Side-chain edits in a minibinder for the ATP synthase epsilon chain

The target was the ATP synthase epsilon chain from Gammaproteobacteria.

Target sequence: MTAPLHLLLTTPQRVLIDAEVVALRAEDASGAFGILPGHTDLLTVLVPTVLRWRLADGSRHYCAVSGGVLSLSAGELRIACREAVLGERLETLQAEVDSEREARRERMRQARVEHLQLHTRAVRQLVRYLRAGEPTPFTEDGGQS

Starting binder sequence: MTAAEYELMQGLELLEPAEELETEESSEAYRIFKEVVREFIRLTEEVKAGKDTGIKFRSFLPN

Predicted structure:
């Protein structure tokens, strides 16, 4: 029998869920996808979407997120989001996500123009991190974080 | 800049919302949030370093 996944969903202000789940559905730039126990490890970046999961007791849960990062490693499913809203009605949450997707499109157009202004500290580290693969300030506790 | 880089930058910017972290609960949540983001970055490094981790990137948004 496959052990359940452990879902940890957090924003900077609260932990929204920290529990074992038997299924999760999410969405990234490649489309919607589902994770069941036994799924291979993965990393991805979420788009604004309604996360859906089921607990072992069969209950269904929904959370609208404004995007975020998702990692699955050894059964630990961890999602960090800037904003997230728990809700009981998929339709209502989907409407919020649709609005956020439009707002994100506008911010992406604007952020492209403001690219250099927003980046000074973090972009240098991020670009170096993603392009060079080099151990960098992320391993220095007193550095950026 | 890729959309993945943008999302990570947004996560890093959230490492500094000190004013809203006045309660014990929100301080703990912020610590956990930072750890999740740091682990995502760490796992990304392992995959970029060519380790055969079995971890797959599903998507980064295109340039």
């Amino acid at each position: 029998m496959t052990a359940p996944l452990h879902l940890l969903l957090t924003t900077p202000q609260r932990v929204l869920i920290d529990a074992e789940v038997v299924a999760l559905r999410a969405e990234d730039a490649s489309g919607a996808f589902g994770i069941l126990p036994g799924h291979t490890d993965l990393l991805t970046v979420l788009v604004p979407t309604v996360l859906r999961w089921r607990l072992a007791d069969g209950s269904r849960h929904y959370c609208a997120v404004s995007g975020g990062v998702l990692s699955l490693s050894a059964g630990e499913l961890r999602i960090a989001c800037r904003e997230a809203v728990l809700g009981e009605r998929l339709e209502t949450l989907q409407a919020e996500v649709d609005s956020e997707r439009e707002a994100r499109r506008e911010r992406m157009r604007q952020a492209r123009v403001e690219h250099l202004q927003l980046h000074t500290r973090a972009v240098r580290q991020l670009v170096r991190y993603l392009r060079a693969g080099e151990p960098t300030p992320f391993t220095e506790d007193g550095g950026q974080s | 800049m890729t959309a993945a880089e943008y999302e990570l930058m947004q996560g890093l910017e959230l490492l500094e919302p000190a004013e809203e972290l006045e309660t014990e609960e929100s301080s703990e949540a912020y610590r956990i949030f930072k750890e999740v983001v740091r682990e995502f970055i760490r796992l990304t490094e392992e995959v970029k370093a060519g380790k055969d981790t079995g971890i797959k990137f599903r998507s980064f948004l295109p340039n």

All structures and binding outcomes described here came from computation, not from experiment.

The first variant made the edit I41->W in helix 2 of the binder, where the isoleucine had no steady contact with the target. Predicted binding was essentially unchanged, and the starting design remained the incumbent, the best design so far. The tryptophan found no lasting partner either, which probably explains the result, although the pose shifted and binder M9 met target A122.

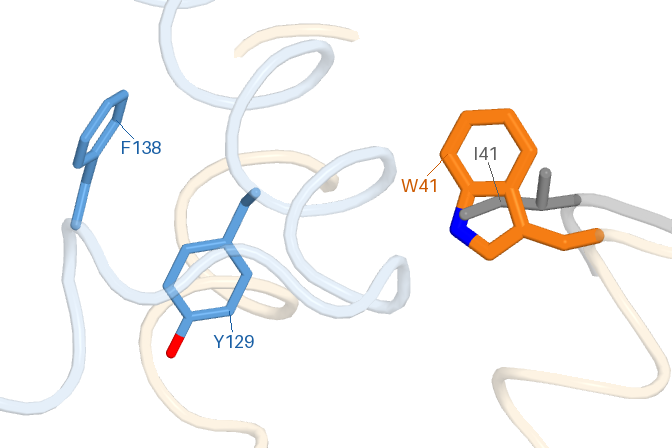
The edit I41->W, with the old side chain in gray, the new one in orange, and target Y129 and F138 in blue. These views use one predicted model apiece and draw its polar contacts as dashes; the text counts only contacts that most of the models share.

The edit F40->T replaced a helix 2 phenylalanine that lay against target L43, T44, V69 and L70. It reduced predicted binding and was dropped. The pose shifted, and threonine reached only target L43 and V69. A small, partly polar side chain apparently could not cover this largely hydrophobic strand surface as the ring had.

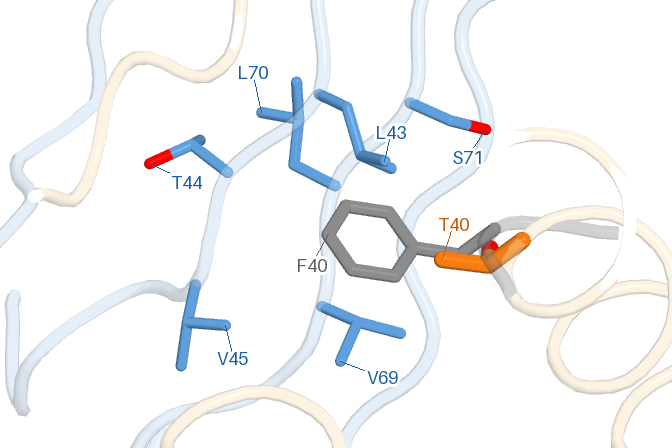
F40->T beside target L43, T44, V69 and L70.

The next variant combined P17->I + Y30->N + F60->P. Binder P17, in helix 1, had no steady target contact; Y30, in helix 2, touched target P12 and shared a backbone hydrogen bond with it; and F60, in the C-terminal loop, rested on target V45. Predicted binding improved greatly, and this variant became the incumbent.

The new I17 leaned on target R82, N30 hydrogen-bonded to the backbone of target P12, and P60 had no consistent partner. Binder L21 and S26 also gained contacts with target P12 and Q13, respectively. A closer fit around that target loop is a plausible cause, as is the removal of a proline from a helix, but no single edit could be credited.

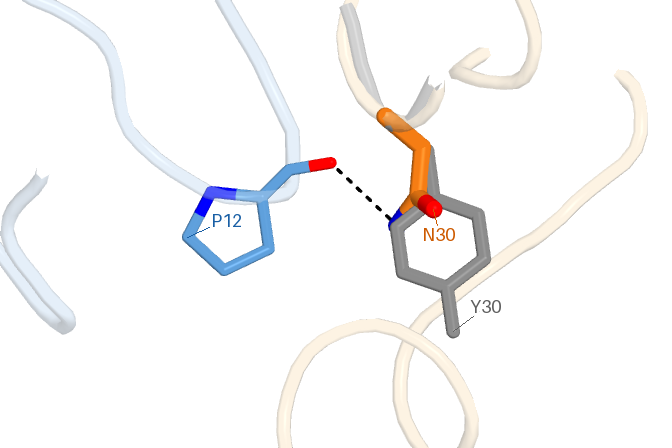
Y30->N next to target P12.

On this new background, V36->S changed a helix 2 valine that touched target R78 and A80. Predicted binding stayed about the same, so the valine was kept. Serine retained only the contact with target R78, while binder I32 picked up target L8. The contact with target A80 may have been worth little, or the neighboring gain may have offset its loss.

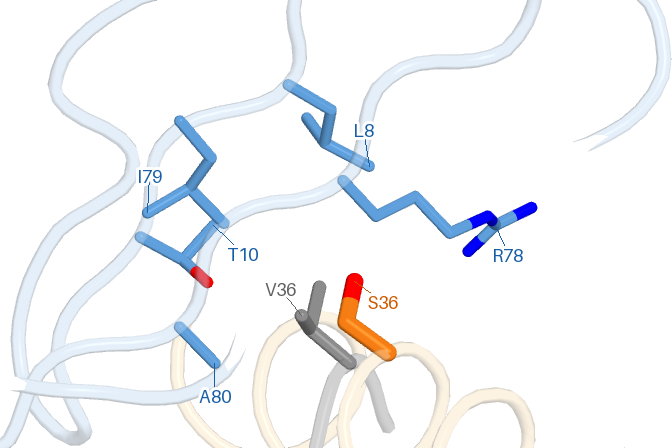
V36->S among target L8, T10, R78 and A80.

The edit K56->T fell in the binder's loop, where the lysine formed backbone-to-backbone hydrogen bonds with target D41 and L43. There was no appreciable change in predicted binding, and the incumbent stood. Threonine preserved the bonds and added a contact with target L42. Because the pairing used main-chain atoms, it probably depended little on the side chain.

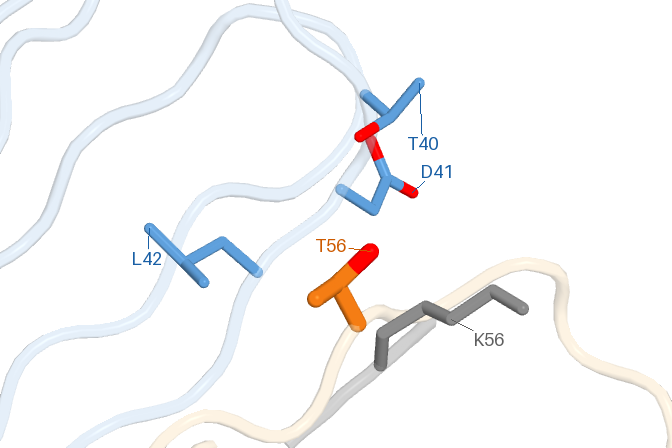
K56->T alongside target T40, D41 and L42.

One residue earlier, I55->V shortened a side chain that nestled against target D41, L42 and L43. Predicted binding held level, and the edit was not adopted. Valine reached the same residues, suggesting that a slightly smaller branched hydrophobe was enough here.

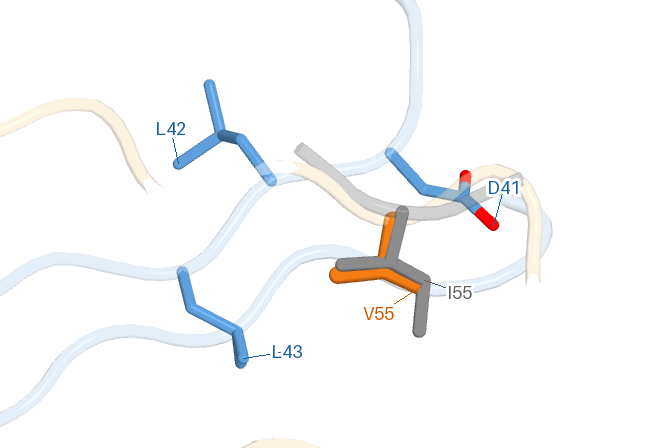
I55->V with target D41, L42 and L43.

In F33->L + E45->D + K56->I, binder F33 began against target T10, T11, P12, A80 and C81. Farther along helix 2, E45 had no regular partner, and K56 made the backbone pairing just described. Predicted binding was reduced, and the variant was set aside.

Leucine lost target C81, D45 stayed out of contact, and I56 kept the pairing while touching target T40 and L42. Elsewhere, binder L14 reached target C81 and binder R58 reached target L42. Losing the broad aromatic ring was the likeliest cost, although that edit was not tested alone.

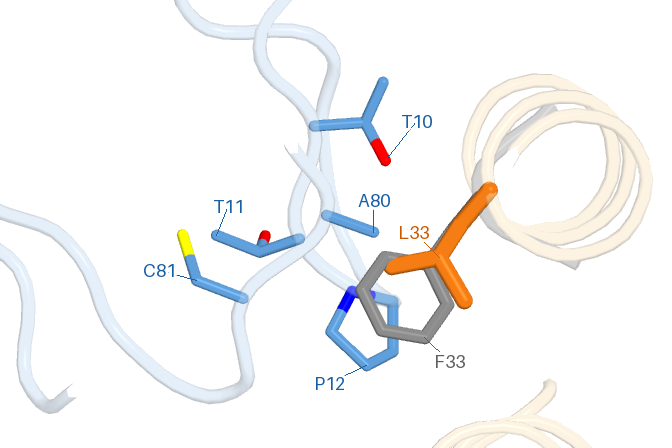
F33->L amid target T10, T11, P12, A80 and C81.

The pair I32->M + L43->F altered helix 2, where binder I32 touched target V15 and binder L43 touched the target's own L43. The result was much the same predicted binding, and neither edit was retained. Methionine added target L8, phenylalanine added target S71 and S73, and binder E39 met target R78. These extra contacts brought no evident benefit, perhaps because they were peripheral or involved polar partners.

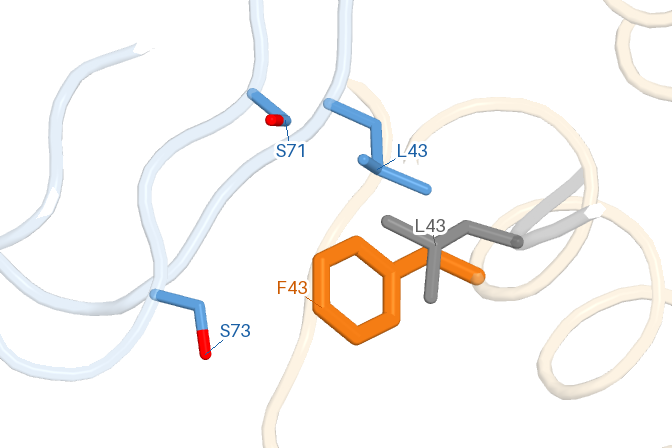
Binder L43->F near target L43, S71 and S73.

Next came L8->A + L14->F + E45->M. Of the original binder residues, only L14 in helix 1 consistently engaged the target, at V69 and R82. Predicted binding fell, leaving the incumbent in place. F14 spread over target G68, V69, A80 and C81 but left R82. Binder A8 grazed target L126, M45 met target L130, and binder E7 gained target T44. The ring may have been too bulky for its site, but the contacts alone did not explain the decline.

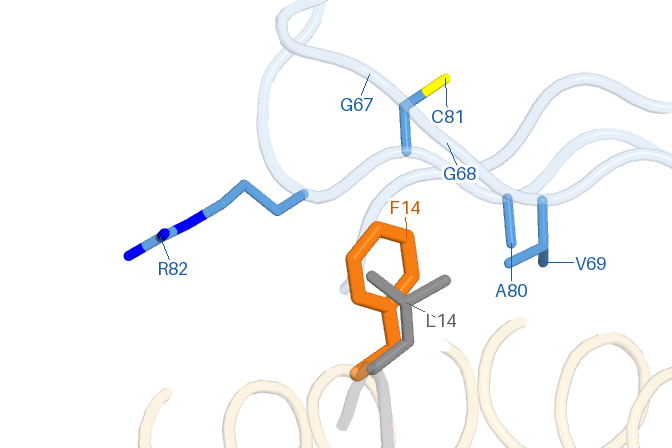
L14->F with target G68, V69, A80, C81 and R82.

The edit F57->T removed a ring in the binder's loop that sat on target L43. Predicted binding was effectively unaltered, and the incumbent was retained. Threonine only brushed target L43, so the ring seemed dispensable, possibly because binder F40, L43 and I55 also covered that residue.

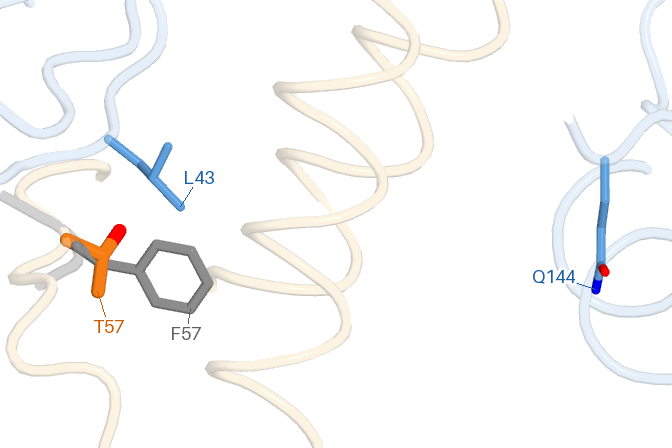
F57->T shown with target L43 and Q144.

The variant F33->V + F40->R replaced two helix 2 rings. Binder F33 had covered target T10, T11, P12, A80 and C81, and F40 had covered target L43, T44, V69 and L70. A large reduction in predicted binding followed, and both edits were discarded.

Valine lost target C81, while arginine touched target L43, V45 and V69. The pose shifted: binder Y6 and Q10 left target V45, Y6 moved to target R104 and M108, and binder L14 traded target V69 for P12. Shrinking one hydrophobic anchor while putting a charge in place of the other probably unseated the binder, though the share of each edit was unknown.

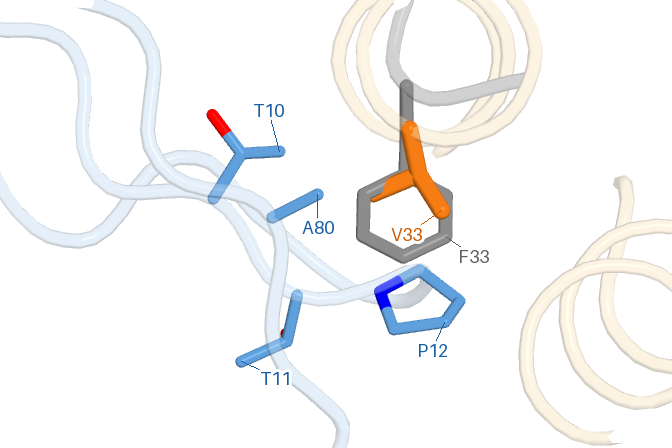
F33->V near target T10, T11, P12 and A80, with the old binder laid onto the new pose.

In L21->E + K56->I, the helix 1 leucine had touched target P12, and the lysine's backbone had paired with target D41 and L43. Predicted binding hardly moved, so the incumbent stayed. Glutamate exchanged the contact with target P12 for a hydrogen bond to target Q13, perhaps an even trade. I56 kept the pairing and touched target T40, and binder R58 gained target L42. Tolerance of K56->I here strengthened the suspicion that F33->L had caused the earlier decline.

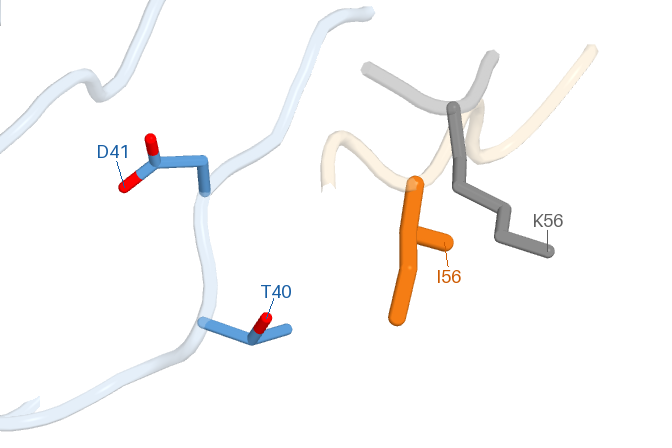
K56->I beside target T40 and D41.

The single edit E7->F replaced a helix 1 glutamate that lay against target V45. Predicted binding improved, making this variant the incumbent. Phenylalanine extended across target L43, T44 and V45. A nonpolar ring probably suited this strand better than a carboxylate, since it could shield the leucine and valine from water without the cost of burying a charge.

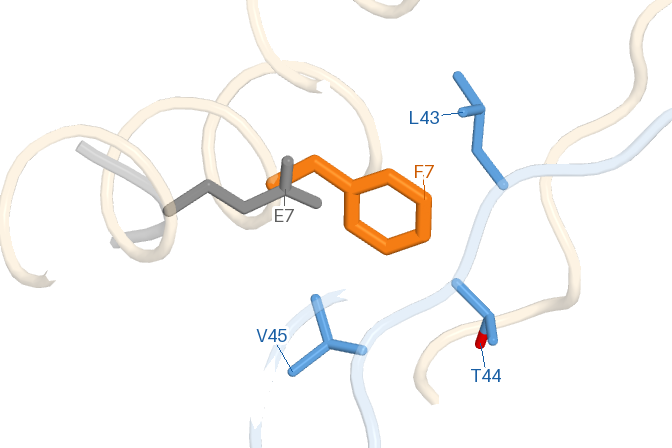
E7->F against target L43, T44 and V45.

The variant F7->L + P60->G changed that ring, which spanned target L43 to V45, and a loop proline that now skimmed target A29. It left predicted binding about where it was and was not carried forward. Leucine held target L43 and V45 but not T44, and glycine made no lasting contact. Position 7 therefore seemed to need hydrophobic character more than aromaticity.

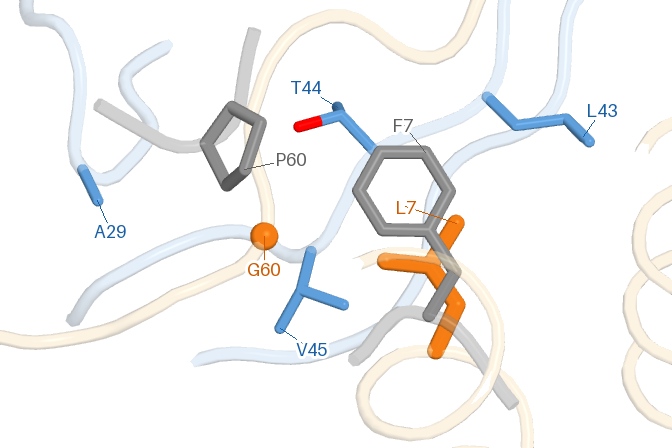
F7->L + P60->G with target A29, L43, T44 and V45.

With F7->Y + L43->K, the same ring was edited together with the helix 2 leucine that touched target L43. Predicted binding was unchanged overall, as was the incumbent. Tyrosine kept the ring's contacts and hydrogen-bonded to the backbone of target L43. Lysine still touched target L43 and formed a hydrogen bond with target S73, but binder K56 lost its backbone bond to target D41. The new bonds may have done little more than offset that loss and replace bonds to water.

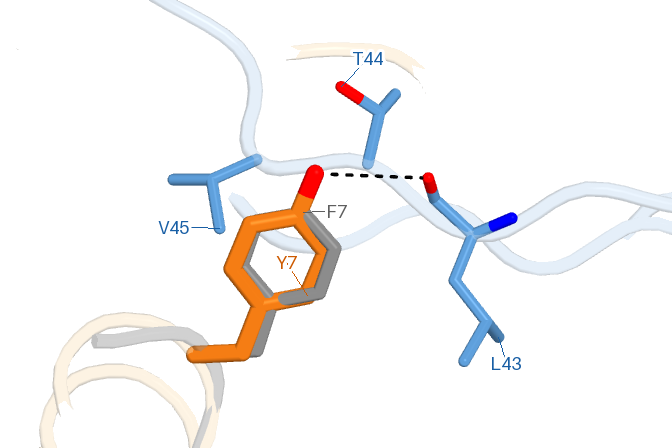
F7->Y beside target L43, T44 and V45.

The combination L12->Y + F57->L involved a helix 1 leucine with no steady target contact and the loop phenylalanine resting on target L43. Predicted binding was improved, and the variant took over as incumbent. Y12 also stayed off the target, while L57 maintained the contact with target L43. Binder R58 gained a hydrogen bond to the backbone of target G31, and binder P60 settled against target A29. Leucine may have let the loop sit more closely, although an indirect effect of Y12 could not be excluded.

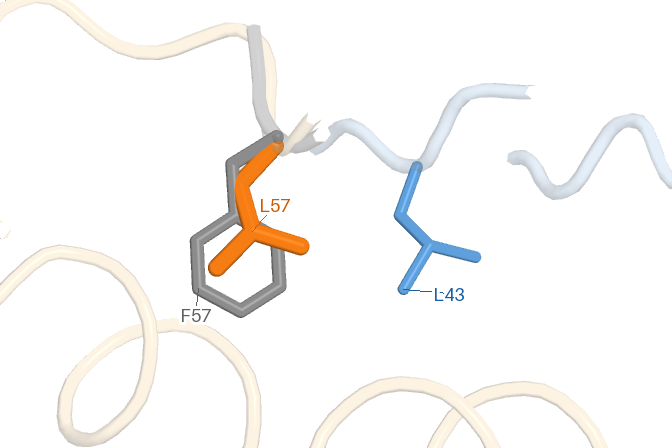
F57->L next to target L43.

In F7->Y + L14->A + L57->G, binder F7 had covered target L43, T44 and V45, L14 had touched target V69, and L57 had touched target L43. Predicted binding was reduced, and the edits were rejected. Tyrosine behaved as before, but alanine and glycine both lost touch with the target. Binder R58 gave up its hydrogen bonds to target G31 and T44, although binder N30 gained a backbone pairing with target P12. Since tyrosine had been tolerated, the likelier causes were the missing leucine contacts and a loop made more flexible by glycine.

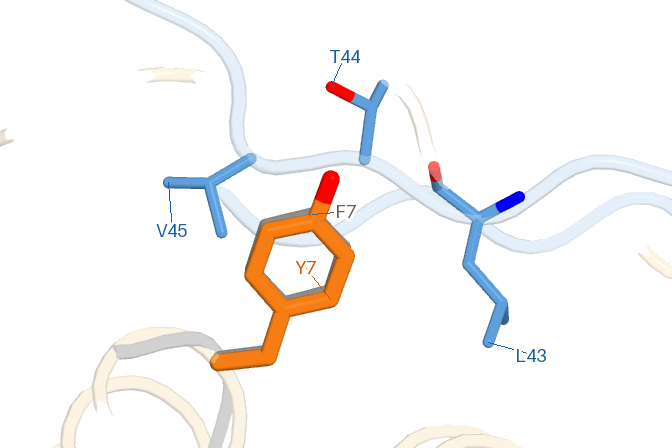
F7->Y shown with target L43, T44 and V45.

The best design overall was the incumbent carrying E7->F + L12->Y + P17->I + Y30->N + F57->L + F60->P. Its predicted binding was greatly improved over the start, and its interface was modelled with confidence.

Final binder sequence: MTAAEYFLMQGYELLEIAEELETEESSEANRIFKEVVREFIRLTEEVKAGKDTGIKLRSPLPN

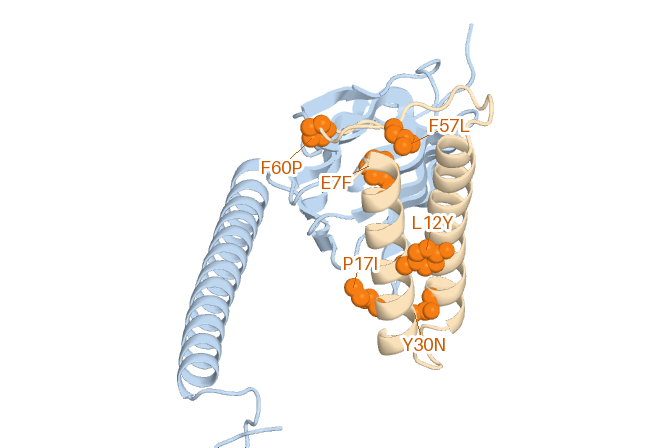
The whole final complex, with the target in pale blue, the binder in pale orange, and side chains that differ from the start as orange spheres.

The predictions favored a binder that covered the target's strands with hydrophobic side chains. Phenylalanine was preferred at binder position 40, over target L43, T44, V69 and L70, and probably at position 33, between target P12 and C81. Binder position 7 favored phenylalanine over glutamate against target L43 to V45, with leucine and tyrosine comparable in the combinations tried. Leucine appeared to be a suitable size at binder position 14, beside target V69. The largest gain came from binder I17, N30 and P60 as a group, and a further gain from Y12 with L57.

In the binder's loop, the favored model paired the backbones of residues 56 and 58 with target D41 and L43, and R58, which was never edited, formed a salt bridge with target D28. Binder position 55 accepted isoleucine or valine, and positions 21, 32, 36, 41, 43 and 56 tolerated edits without benefit. The predictions argued against a small polar or charged residue at binder position 40. On the evidence of combined edits, they also disfavored shrinking binder F33, making L14 much larger or smaller, and placing glycine at position 57.